The target is a heme-binding protein from Rhizobium, or possibly one domain of it, with this sequence: MSKTSIVREAFAISLETATRLVSAAIASEERQSIPMSVVVVDAAGQLVHASRMDGATLLSYEVAQRKAWTAAMTGFDTDGVRHFIESDAGSLRSMPHLPGFSVVSGGLPIIVDKRCVGAIGVSGGPAPIDLAVAKVALESL

The starting binder is an antibody Fv, numbered sequentially along each chain: VH: EVQLVESGGGLVQPGGSLRLSCAASGFTFGNLNIHWVRQAPGKGLEWVAYIRGYEKSADYADSVKGRFTISADTSKNTAYLQMNSLRAEDTAVYYCSREAIYYSPFWFFAYWGQGTLVTVSS VL: DIQMTQSPSSLSASVGDRVTITCRASQAINNNLAWYQQKPGKAPKLLIYAASSLESGVPSRFSGSGSGTDFTLTISSLQPEDFATYYCQSDSSGITFGQGTKVEIK

Structure prediction before any mutation:
């Protein structure tokens, strides 16, 4: 009886906003001058914008991308995903094998009015600093 | 840094009106919600209302529906709570607060003002 | 709306003790739960979000656990600055807070 559309609307972060987030992360005092990689993905985990700072390790880009992907795919910060899989043996043994998965601190979903529109991932420093940079970047919106 | 500053509290008689302000800085709240949460003396926290700045969509707790109106002036980055037909049980410290945009689809309050006291008494 | 019931309503403990506060939702809320600390005369401070995630700047002695209807805030080694009232909160079927748990240090 209810009318069902063939399509549904979905929301994704704009390039303009993703660029501002990356710039805010790089400019932040929370980064403590540590060279980092910052990655913003859309709600489907696809790259929108990223920067790898000069001096950041190549591994930092890969890890930042995985943090962002994981946050987008789950809708939770990577710390929250880690806590969940640590509580379930099957998840802990299986989920780290997903391509692009990381539960290292520093991945955050971007939530607007209860909808995930993308995610940010930050890597290159100690995990608490990576997370602080991601949070302050999101607060720049 | 994100800051929220409430003002406009005071003493008012039952049946009276009062308007509270929440001035926001360190963010543009057009796409984010501003919430009011109150706490009666010696009591717990009670959510009151929210507004989304650009869309001007709002909702209220049942206890204040029909008496309180929330509004926003996005050009001033300020939300307002118009409180009419005040009752003794509306006596409380009124906080404005904002959610963070990384808490999944849930509204959890990372930022709070210091509060403004409203006293409704004869 | 969902009712959030905390227990105990108050407790006293010594510095160094492990303290546990519980919050029960009247229906399943999965991980839609936050914990706040409030000191007298101050605004609440977010400690834990999404049941178990630690907010920035919050000491690691604080932890949250639980899913569904039963949730726990734990302070692994109570410190003098942890004297406060603690509230749980959910936004499932409306924004609701627990009634609070006051923690007093002996």
């Amino acid at each position: 009886m209810s009318k069902t559309s063939i399509v549904r609307e979905a929301f994704a972060i704009s390039l303009e906003t993703a660029t501002r987030l990356v710039s805010a992360a790089i400019a932040s005092e929370e980064r403590q001058s540590i060279p980092m990689s910052v990655v913003v993905v859309d709600a489907a985990g696809q790259l929108v914008h990223a920067s790898r700072m000069d001096g950041a390790t190549l591994l930092s880009y890969e890890v930042a991308q995985r943090k962002a992907w994981t946050a987008a795919m789950t809708g939770f910060d990577t710390d929250g995903v880690r806590h969940f899989i640590e509580s379930d043996a099957g998840s802990l043994r299986s989920m780290p094998h997903l391509p692009g998965f990381s539960v290292v601190s520093g991945g955050l979903p971007i939530i607007v009015d209860k909808r995930c529109v993308g995610a940010i991932g930050v890597s290159g420093g100690p995990a608490p600093i990576d997370l602080a940079v991601a949070k302050v970047a999101l607060e720049s919106l | 840094e994100v800051q929220l500053v409430e003002s406009g509290g005071g003493l008012v008689q039952p049946g009276g009106s009062l308007r509270l302000s929440c001035a926001a800085s360190g963010f543009t709240f057009g796409n984010l919600n501003i919430h009011w949460v109150r706490q009666a003396p010696g009591k717990g926290l009670e959510w009151v209302a929210y507004i989304r700045g650009y869309e001007k969509s709002a909702d209220y707790a049942d206890s204040v529906k029909g008496r309180f109106t929330i509004s926003a002036d996005t050009s001033k980055n300020t939300a307002y709570l118009q409180m009419n037909s005040l009752r003794a049980e509306d006596t409380a410290v009124y906080y404005c607060s904002r959610e963070a945009i990384y808490y999944s689809p849930f509204w959890f309050f990372a930022y709070w003002g210091q509060g403004t006291l409203v006293t409704v008494s004869s | 709306d969902i009712q959030m019931t905390q227990s105990p309503s108050s407790l006293s403990a010594s510095v160094g003790d492990r303290v546990t506060i519980t919050c029960r939702a009247s229906q399943a809320i999965n991980n839609n739960l936050a914990w706040y600390q409030q000191k007298p005369g101050k605004a609440p401070k977010l400690l834990i979000y999404a049941a178990s995630s630690l907010e920035s700047g919050v000491p690691s002695r604080f932890s949250g656990s639980g899913s569904g209807t039963d949730f726990t805030l734990t302070i692994s080694s109570l410190q003098p600055e942890d004297f406060a009232t603690y509230y749980c909160q959910s936004d499932s079927s409306g924004i609701t807070f627990g009634q609070g748990t006051k923690v007093e240090i002996k």

All structures and binding effects described here are computed predictions, and none has been measured.

## Mutant 1: heavy-chain position 101

With phenylalanine in place of heavy-chain Ile101, predicted affinity for the target falls. The isoleucine, in CDR-H3, forms a backbone-to-backbone hydrogen bond with target Ile111 and rests against target Leu138 and Leu141. The mutant cannot be placed reliably on the target, so its contacts are unknown. An aromatic ring should suit these hydrophobic neighbors, but the loop in its present form may not accommodate it. The starting design remains the reference.

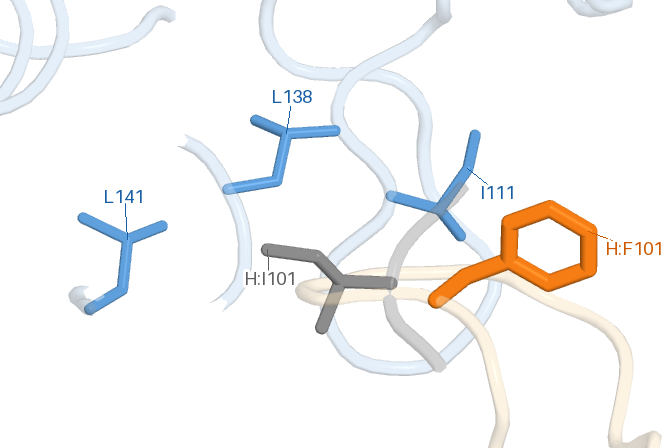
Phenylalanine in place of heavy-chain Ile101, laid onto the starting pose, with the old side chain in gray, the new one in orange and target Ile111, Leu138 and Leu141 in blue. Dashes in these pictures mark polar contacts in a single prediction; the description keeps to bonds found in a majority of the models.

## Mutant 2: heavy-chain position 102

Leucine in place of heavy-chain Tyr102 is predicted to be harmful to binding. The tyrosine, also in CDR-H3, lies against Leu108 on a target strand and Lys135 and Leu138 on a target helix. No dependable binding arrangement emerges for the mutant. Leucine is hydrophobic but shorter and without a hydroxyl, and it probably cannot span this site as tyrosine does. The change is dropped.

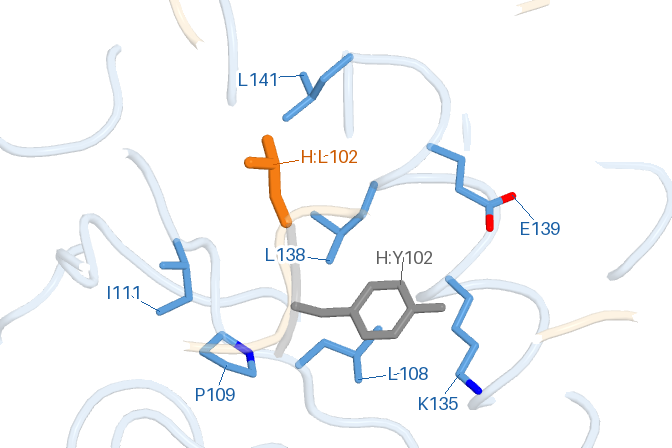
Leucine in place of heavy-chain Tyr102, shown with target residues including Leu108, Lys135 and Leu138.

## Mutant 3: heavy-chain position 104

Modeled next is glycine in place of heavy-chain Ser104, and it appears to enhance binding. The serine sits against target Phe76, whereas the glycine only grazes target Gly75, Phe76, Pro109 and Ile111. Nearby, heavy-chain Phe106 now meets Phe76. Because glycine has no side chain and allows unusual backbone angles, it may let CDR-H3 settle so that the two aromatic rings come together. This mutant becomes the reference.

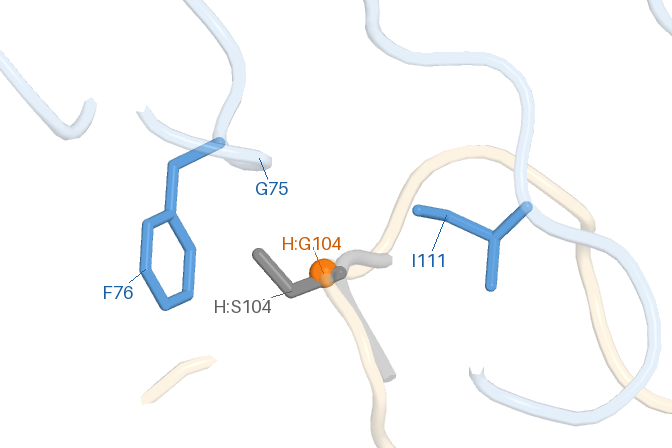
Glycine in place of heavy-chain Ser104, shown with target Gly75, Phe76 and Ile111.

## Mutant 4: heavy-chain position 105

Compared with the reference, glutamate in place of heavy-chain Pro105 produces much looser predicted binding. In the reference, this CDR-H3 proline leans on target Phe76, while the mutant's position on the target is uncertain. Glutamate brings a charge to a nonpolar contact and removes the ring that restrains the backbone, and either could account for the loss. Proline is retained.

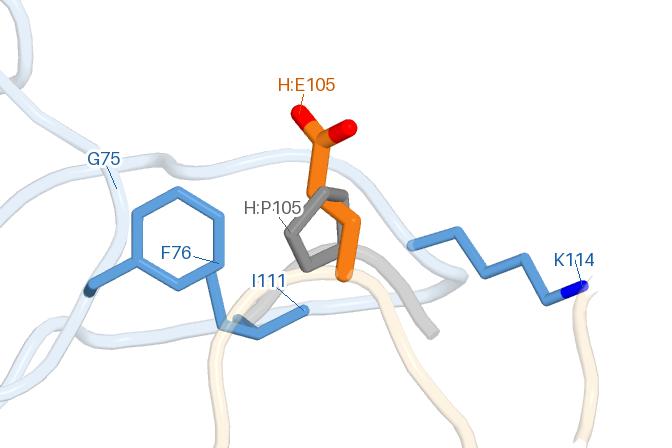
Glutamate in place of heavy-chain Pro105, shown with target Gly75, Phe76, Ile111 and Lys114.

## Mutant 5: heavy-chain position 101

Built from the reference that carries heavy-chain Gly104, the mutant with phenylalanine in place of heavy-chain Ile101 is predicted to be by far the stronger binder. The phenylalanine preserves isoleucine's backbone hydrogen bond to target Ile111 and its contacts with target Leu138 and Leu141, and it also reaches target Val112. The larger side chain presumably fills this hydrophobic patch more completely.

The same change is unfavorable in mutant 1, which differs only in having serine at heavy-chain position 104. The glycine may give the loop the freedom it needs to seat the ring. This mutant becomes the reference.

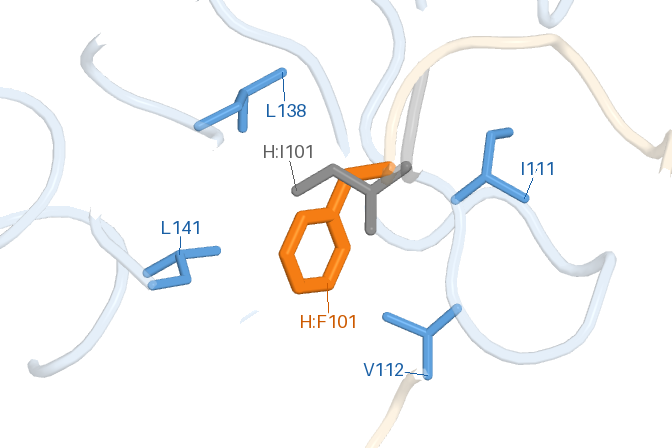
Phenylalanine in place of heavy-chain Ile101, shown with target Ile111, Val112, Leu138 and Leu141.

## Mutant 6: heavy-chain position 102 and light-chain position 32

With lysine in place of heavy-chain Tyr102 and tyrosine in place of light-chain Asn32, the binder is expected to hold the target far less firmly. Tyr102 covers target Leu108, Lys135 and Leu138, while Asn32, in CDR-L1, has no consistent contact. The modeling does not settle on a trustworthy complex for the mutant. A positive charge among leucines and beside another lysine is a plausible cause, although the light-chain change may also contribute. Neither is kept.

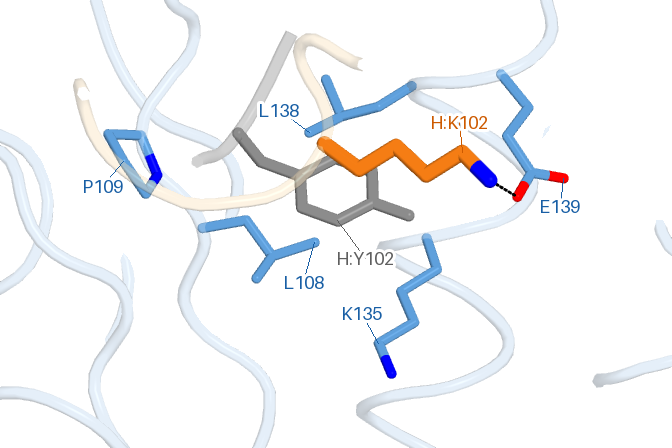
Lysine in place of heavy-chain Tyr102, shown with target Leu108, Pro109, Lys135, Leu138 and Glu139.

## Mutant 7: heavy-chain position 101 and light-chain position 54

When the binder receives valine in place of heavy-chain Phe101 and phenylalanine in place of light-chain Leu54, its predicted affinity falls sharply. Valine maintains the backbone bond to target Ile111 and still meets target Leu138 and Leu141, but it no longer reaches Val112. In CDR-L2, the backbone hydrogen bond from Leu54 to target Lys135 gives way to a glancing contact.

Heavy-chain Tyr102 picks up target Pro109, but the salt bridge between heavy-chain Arg98 and target Glu139 disappears. Both an underfilled hydrophobic patch and a disturbed CDR-L2 could be responsible, and this mutant cannot separate them. The reference stands.

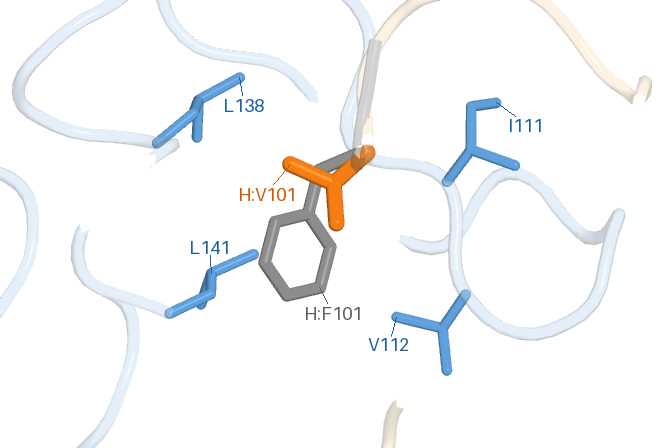
Valine in place of heavy-chain Phe101, shown with target Ile111, Val112, Leu138 and Leu141.

## Mutant 8: heavy-chain position 31 and light-chain position 56

Together, aspartate in place of heavy-chain Asn31 and leucine in place of light-chain Ser56 are predicted to benefit binding. The CDR-H1 aspartate, like the asparagine before it, only brushes target Val112. In CDR-L2, the serine makes slight contact with target Lys135, whereas leucine lies against both Ala132 and Lys135. A methyl group and the hydrocarbon stem of a lysine are suitable partners for leucine.

In CDR-H2, heavy-chain Tyr54 gains a contact with target Phe11, and heavy-chain Glu55 forms a salt bridge with target Arg115, though heavy-chain Arg52 also comes close to that positive charge. Since neither change is tested alone, the gain belongs to the pair, and both pass into the new reference.

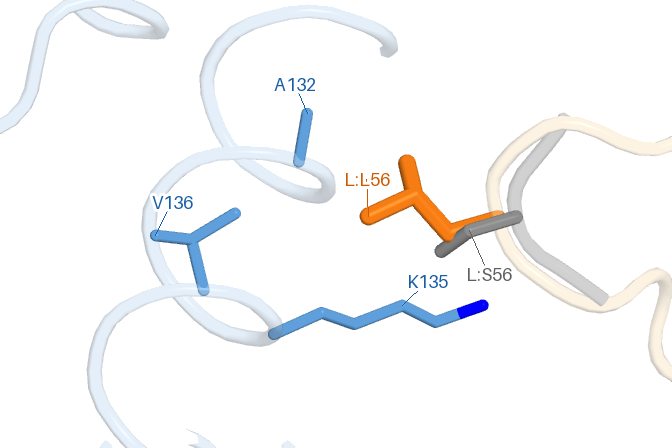
Leucine in place of light-chain Ser56, shown with target Ala132, Lys135 and Val136.

## Mutant 9: heavy-chain position 102

The change modeled here is phenylalanine in place of heavy-chain Tyr102, and it appears to impair binding severely. The ring still contacts target Leu108, Lys135 and Leu138 and adds Pro109, but it leaves Glu139. That target glutamate also loses its salt bridge with heavy-chain Arg98 and its hydrogen bonds with heavy-chain Tyr111 and the Phe101 backbone, and the like charge of light-chain Glu55 now lies near it.

A new hydrogen bond from heavy-chain Glu99 to the backbone of target Asp113 does not compensate. Only a hydroxyl has been removed, which suggests that it helps position the ring and the polar network around it. Tyrosine stays.

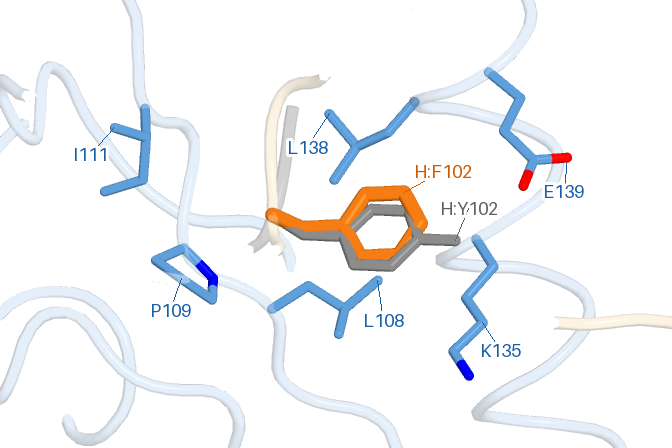
Phenylalanine in place of heavy-chain Tyr102, shown with target residues including Leu108, Pro109, Lys135, Leu138 and Glu139.

## Mutant 10: light-chain position 53

Relative to the reference, arginine in place of light-chain Ser53 gives far looser computed binding. The CDR-L2 serine forms a hydrogen bond with target Asp77. Arginine makes a salt bridge with the same residue and extends to target Asp79 and His83, which looks favorable locally. However, target Glu139 loses its interactions with heavy-chain Arg98, Tyr102 and the Phe101 backbone. The long side chain may shift the whole Fv at the expense of these more valuable contacts. The change is not adopted.

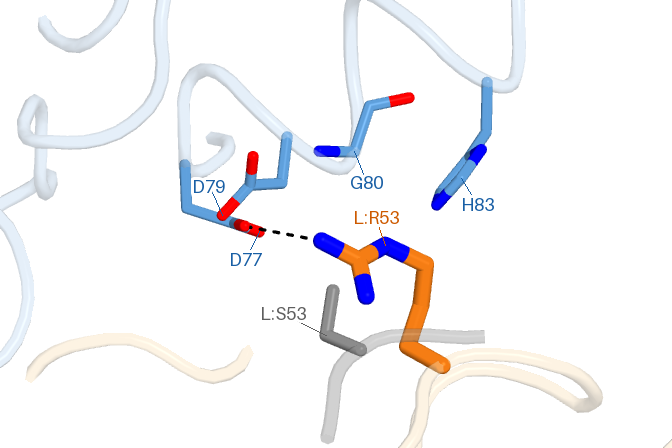
Arginine in place of light-chain Ser53, shown with target Asp77, Asp79, Gly80 and His83.

## Mutant 11: heavy-chain positions 54 and 58

The mutant with leucine in place of heavy-chain Tyr54 and glycine in place of heavy-chain Ala58 is predicted to be neither appreciably stronger nor weaker than the reference. Both positions lie in CDR-H2. Leucine gives up the tyrosine's contact with target Phe11, and position 58 has no stable contact before or after. The salt bridge from heavy-chain Glu55 to target Arg115 is lost, while heavy-chain Arg52 gains packing against target Asp113. The lost contacts seem to be either minor or replaceable. The reference is unchanged.

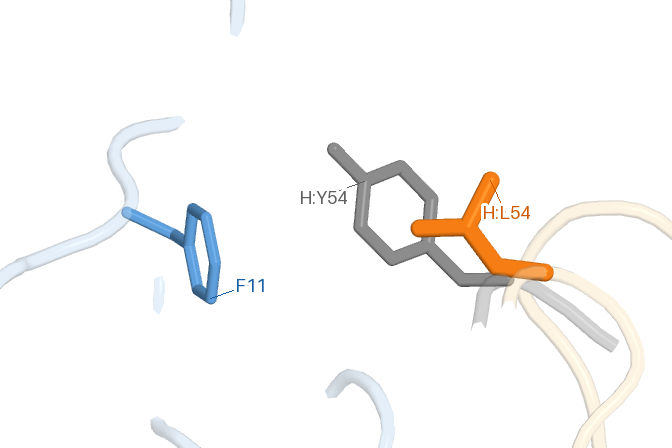
Leucine in place of heavy-chain Tyr54, shown with target Phe11.

## Mutant 12: heavy-chain positions 53 and 58

With leucine in place of heavy-chain Gly53 and glycine in place of heavy-chain Ala58, the modeled binder holds the target about as firmly as before. Neither CDR-H2 position engages the target consistently in either design, which probably explains the tolerance. Heavy-chain Thr28 gains hydrogen bonding to the backbone of target Leu141, with no evident benefit. These changes are not carried forward.

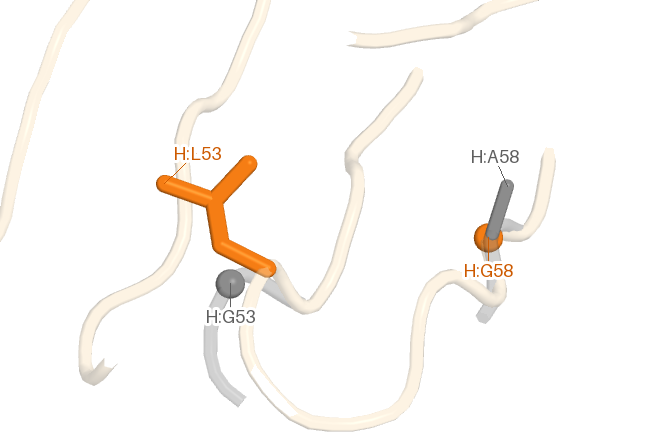
Leucine in place of heavy-chain Gly53 and glycine in place of heavy-chain Ala58, with no target residue near enough to draw.

## Mutant 13: light-chain position 32

When aspartate is put in place of light-chain Asn32, predicted affinity holds roughly steady. Neither side chain makes a lasting contact with the target. The two are similar in shape, and the added charge apparently finds nothing to attract or repel it. The reference keeps its asparagine.

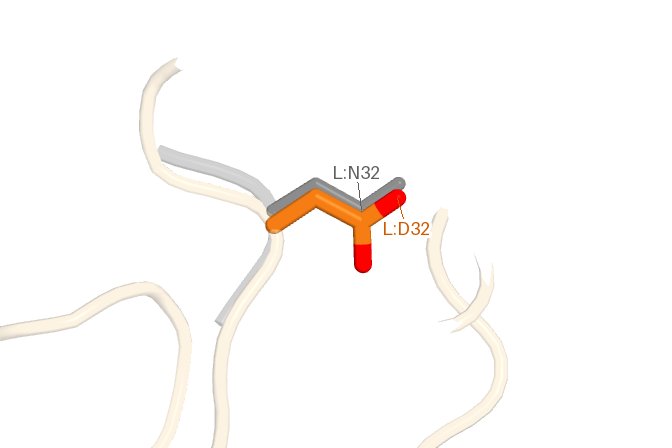
Aspartate in place of light-chain Asn32, with no target residue within drawing range.

## Mutant 14: heavy-chain position 105 and light-chain position 55

In combination, leucine in place of heavy-chain Pro105 and glutamine in place of light-chain Glu55 are predicted to be very harmful to binding. In the reference, the proline contacts target Phe76 and the CDR-L2 glutamate forms a salt bridge with target Lys135. The mutant yields no reliable complex. Leucine is nonpolar but lacks proline's backbone restraint, as does the glutamate of mutant 4, and neutral glutamine cannot form the salt bridge. Either loss could matter, and both changes are discarded.

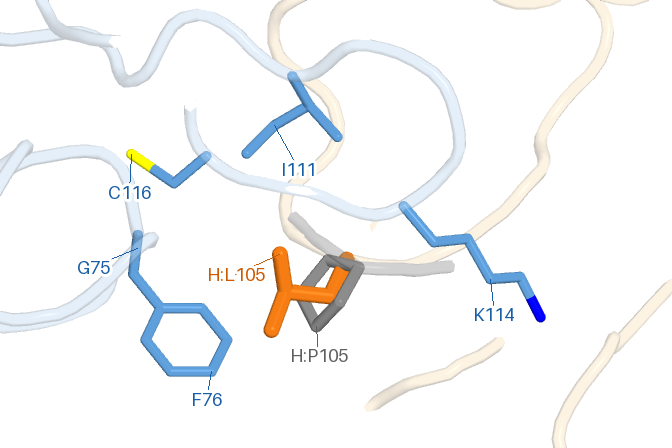
Leucine in place of heavy-chain Pro105, shown with target Gly75, Phe76, Ile111, Lys114 and Cys116.

## The resulting design

The best design overall is mutant 8, which carries heavy-chain Asp31, Phe101 and Gly104 and light-chain Leu56. Its interface is modeled with confidence, and it is predicted to bind far better than the starting design.

Its sequence is: VH: EVQLVESGGGLVQPGGSLRLSCAASGFTFGDLNIHWVRQAPGKGLEWVAYIRGYEKSADYADSVKGRFTISADTSKNTAYLQMNSLRAEDTAVYYCSREAFYYGPFWFFAYWGQGTLVTVSS VL: DIQMTQSPSSLSASVGDRVTITCRASQAINNNLAWYQQKPGKAPKLLIYAASSLELGVPSRFSGSGSGTDFTLTISSLQPEDFATYYCQSDSSGITFGQGTKVEIK

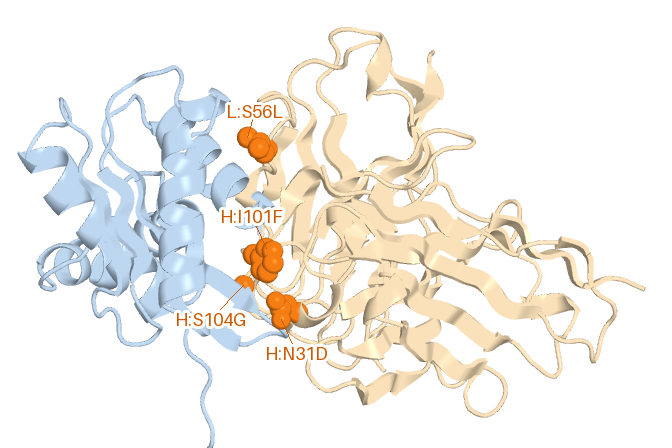
The whole complex, with the target in pale blue, the binder in pale orange and the side chains that differ from the start as orange spheres.

For this target, the predictions favor an interface centered on CDR-H3. Heavy-chain position 101 pairs its backbone with target Ile111 and does best as phenylalanine against Val112, Leu138 and Leu141, provided heavy-chain position 104 is glycine. Heavy-chain position 102 calls for tyrosine, hydroxyl included, and Pro105 and Phe106 of the same loop supply nonpolar rings for target Phe76.

Around this core, the favored design pairs heavy-chain Arg98 and Tyr111 with target Glu139, and light-chain Glu55 with target Lys135. It keeps a small polar serine at light-chain position 53 beside target Asp77, and it places leucine at light-chain position 56 against the target helix, a change tested only together with heavy-chain Asp31. The tested CDR-H2 changes and aspartate at light-chain position 32 make little difference. The predictions argue against replacing heavy-chain Tyr102 or Pro105, and against any change that gains a local contact while breaking the network around target Glu139.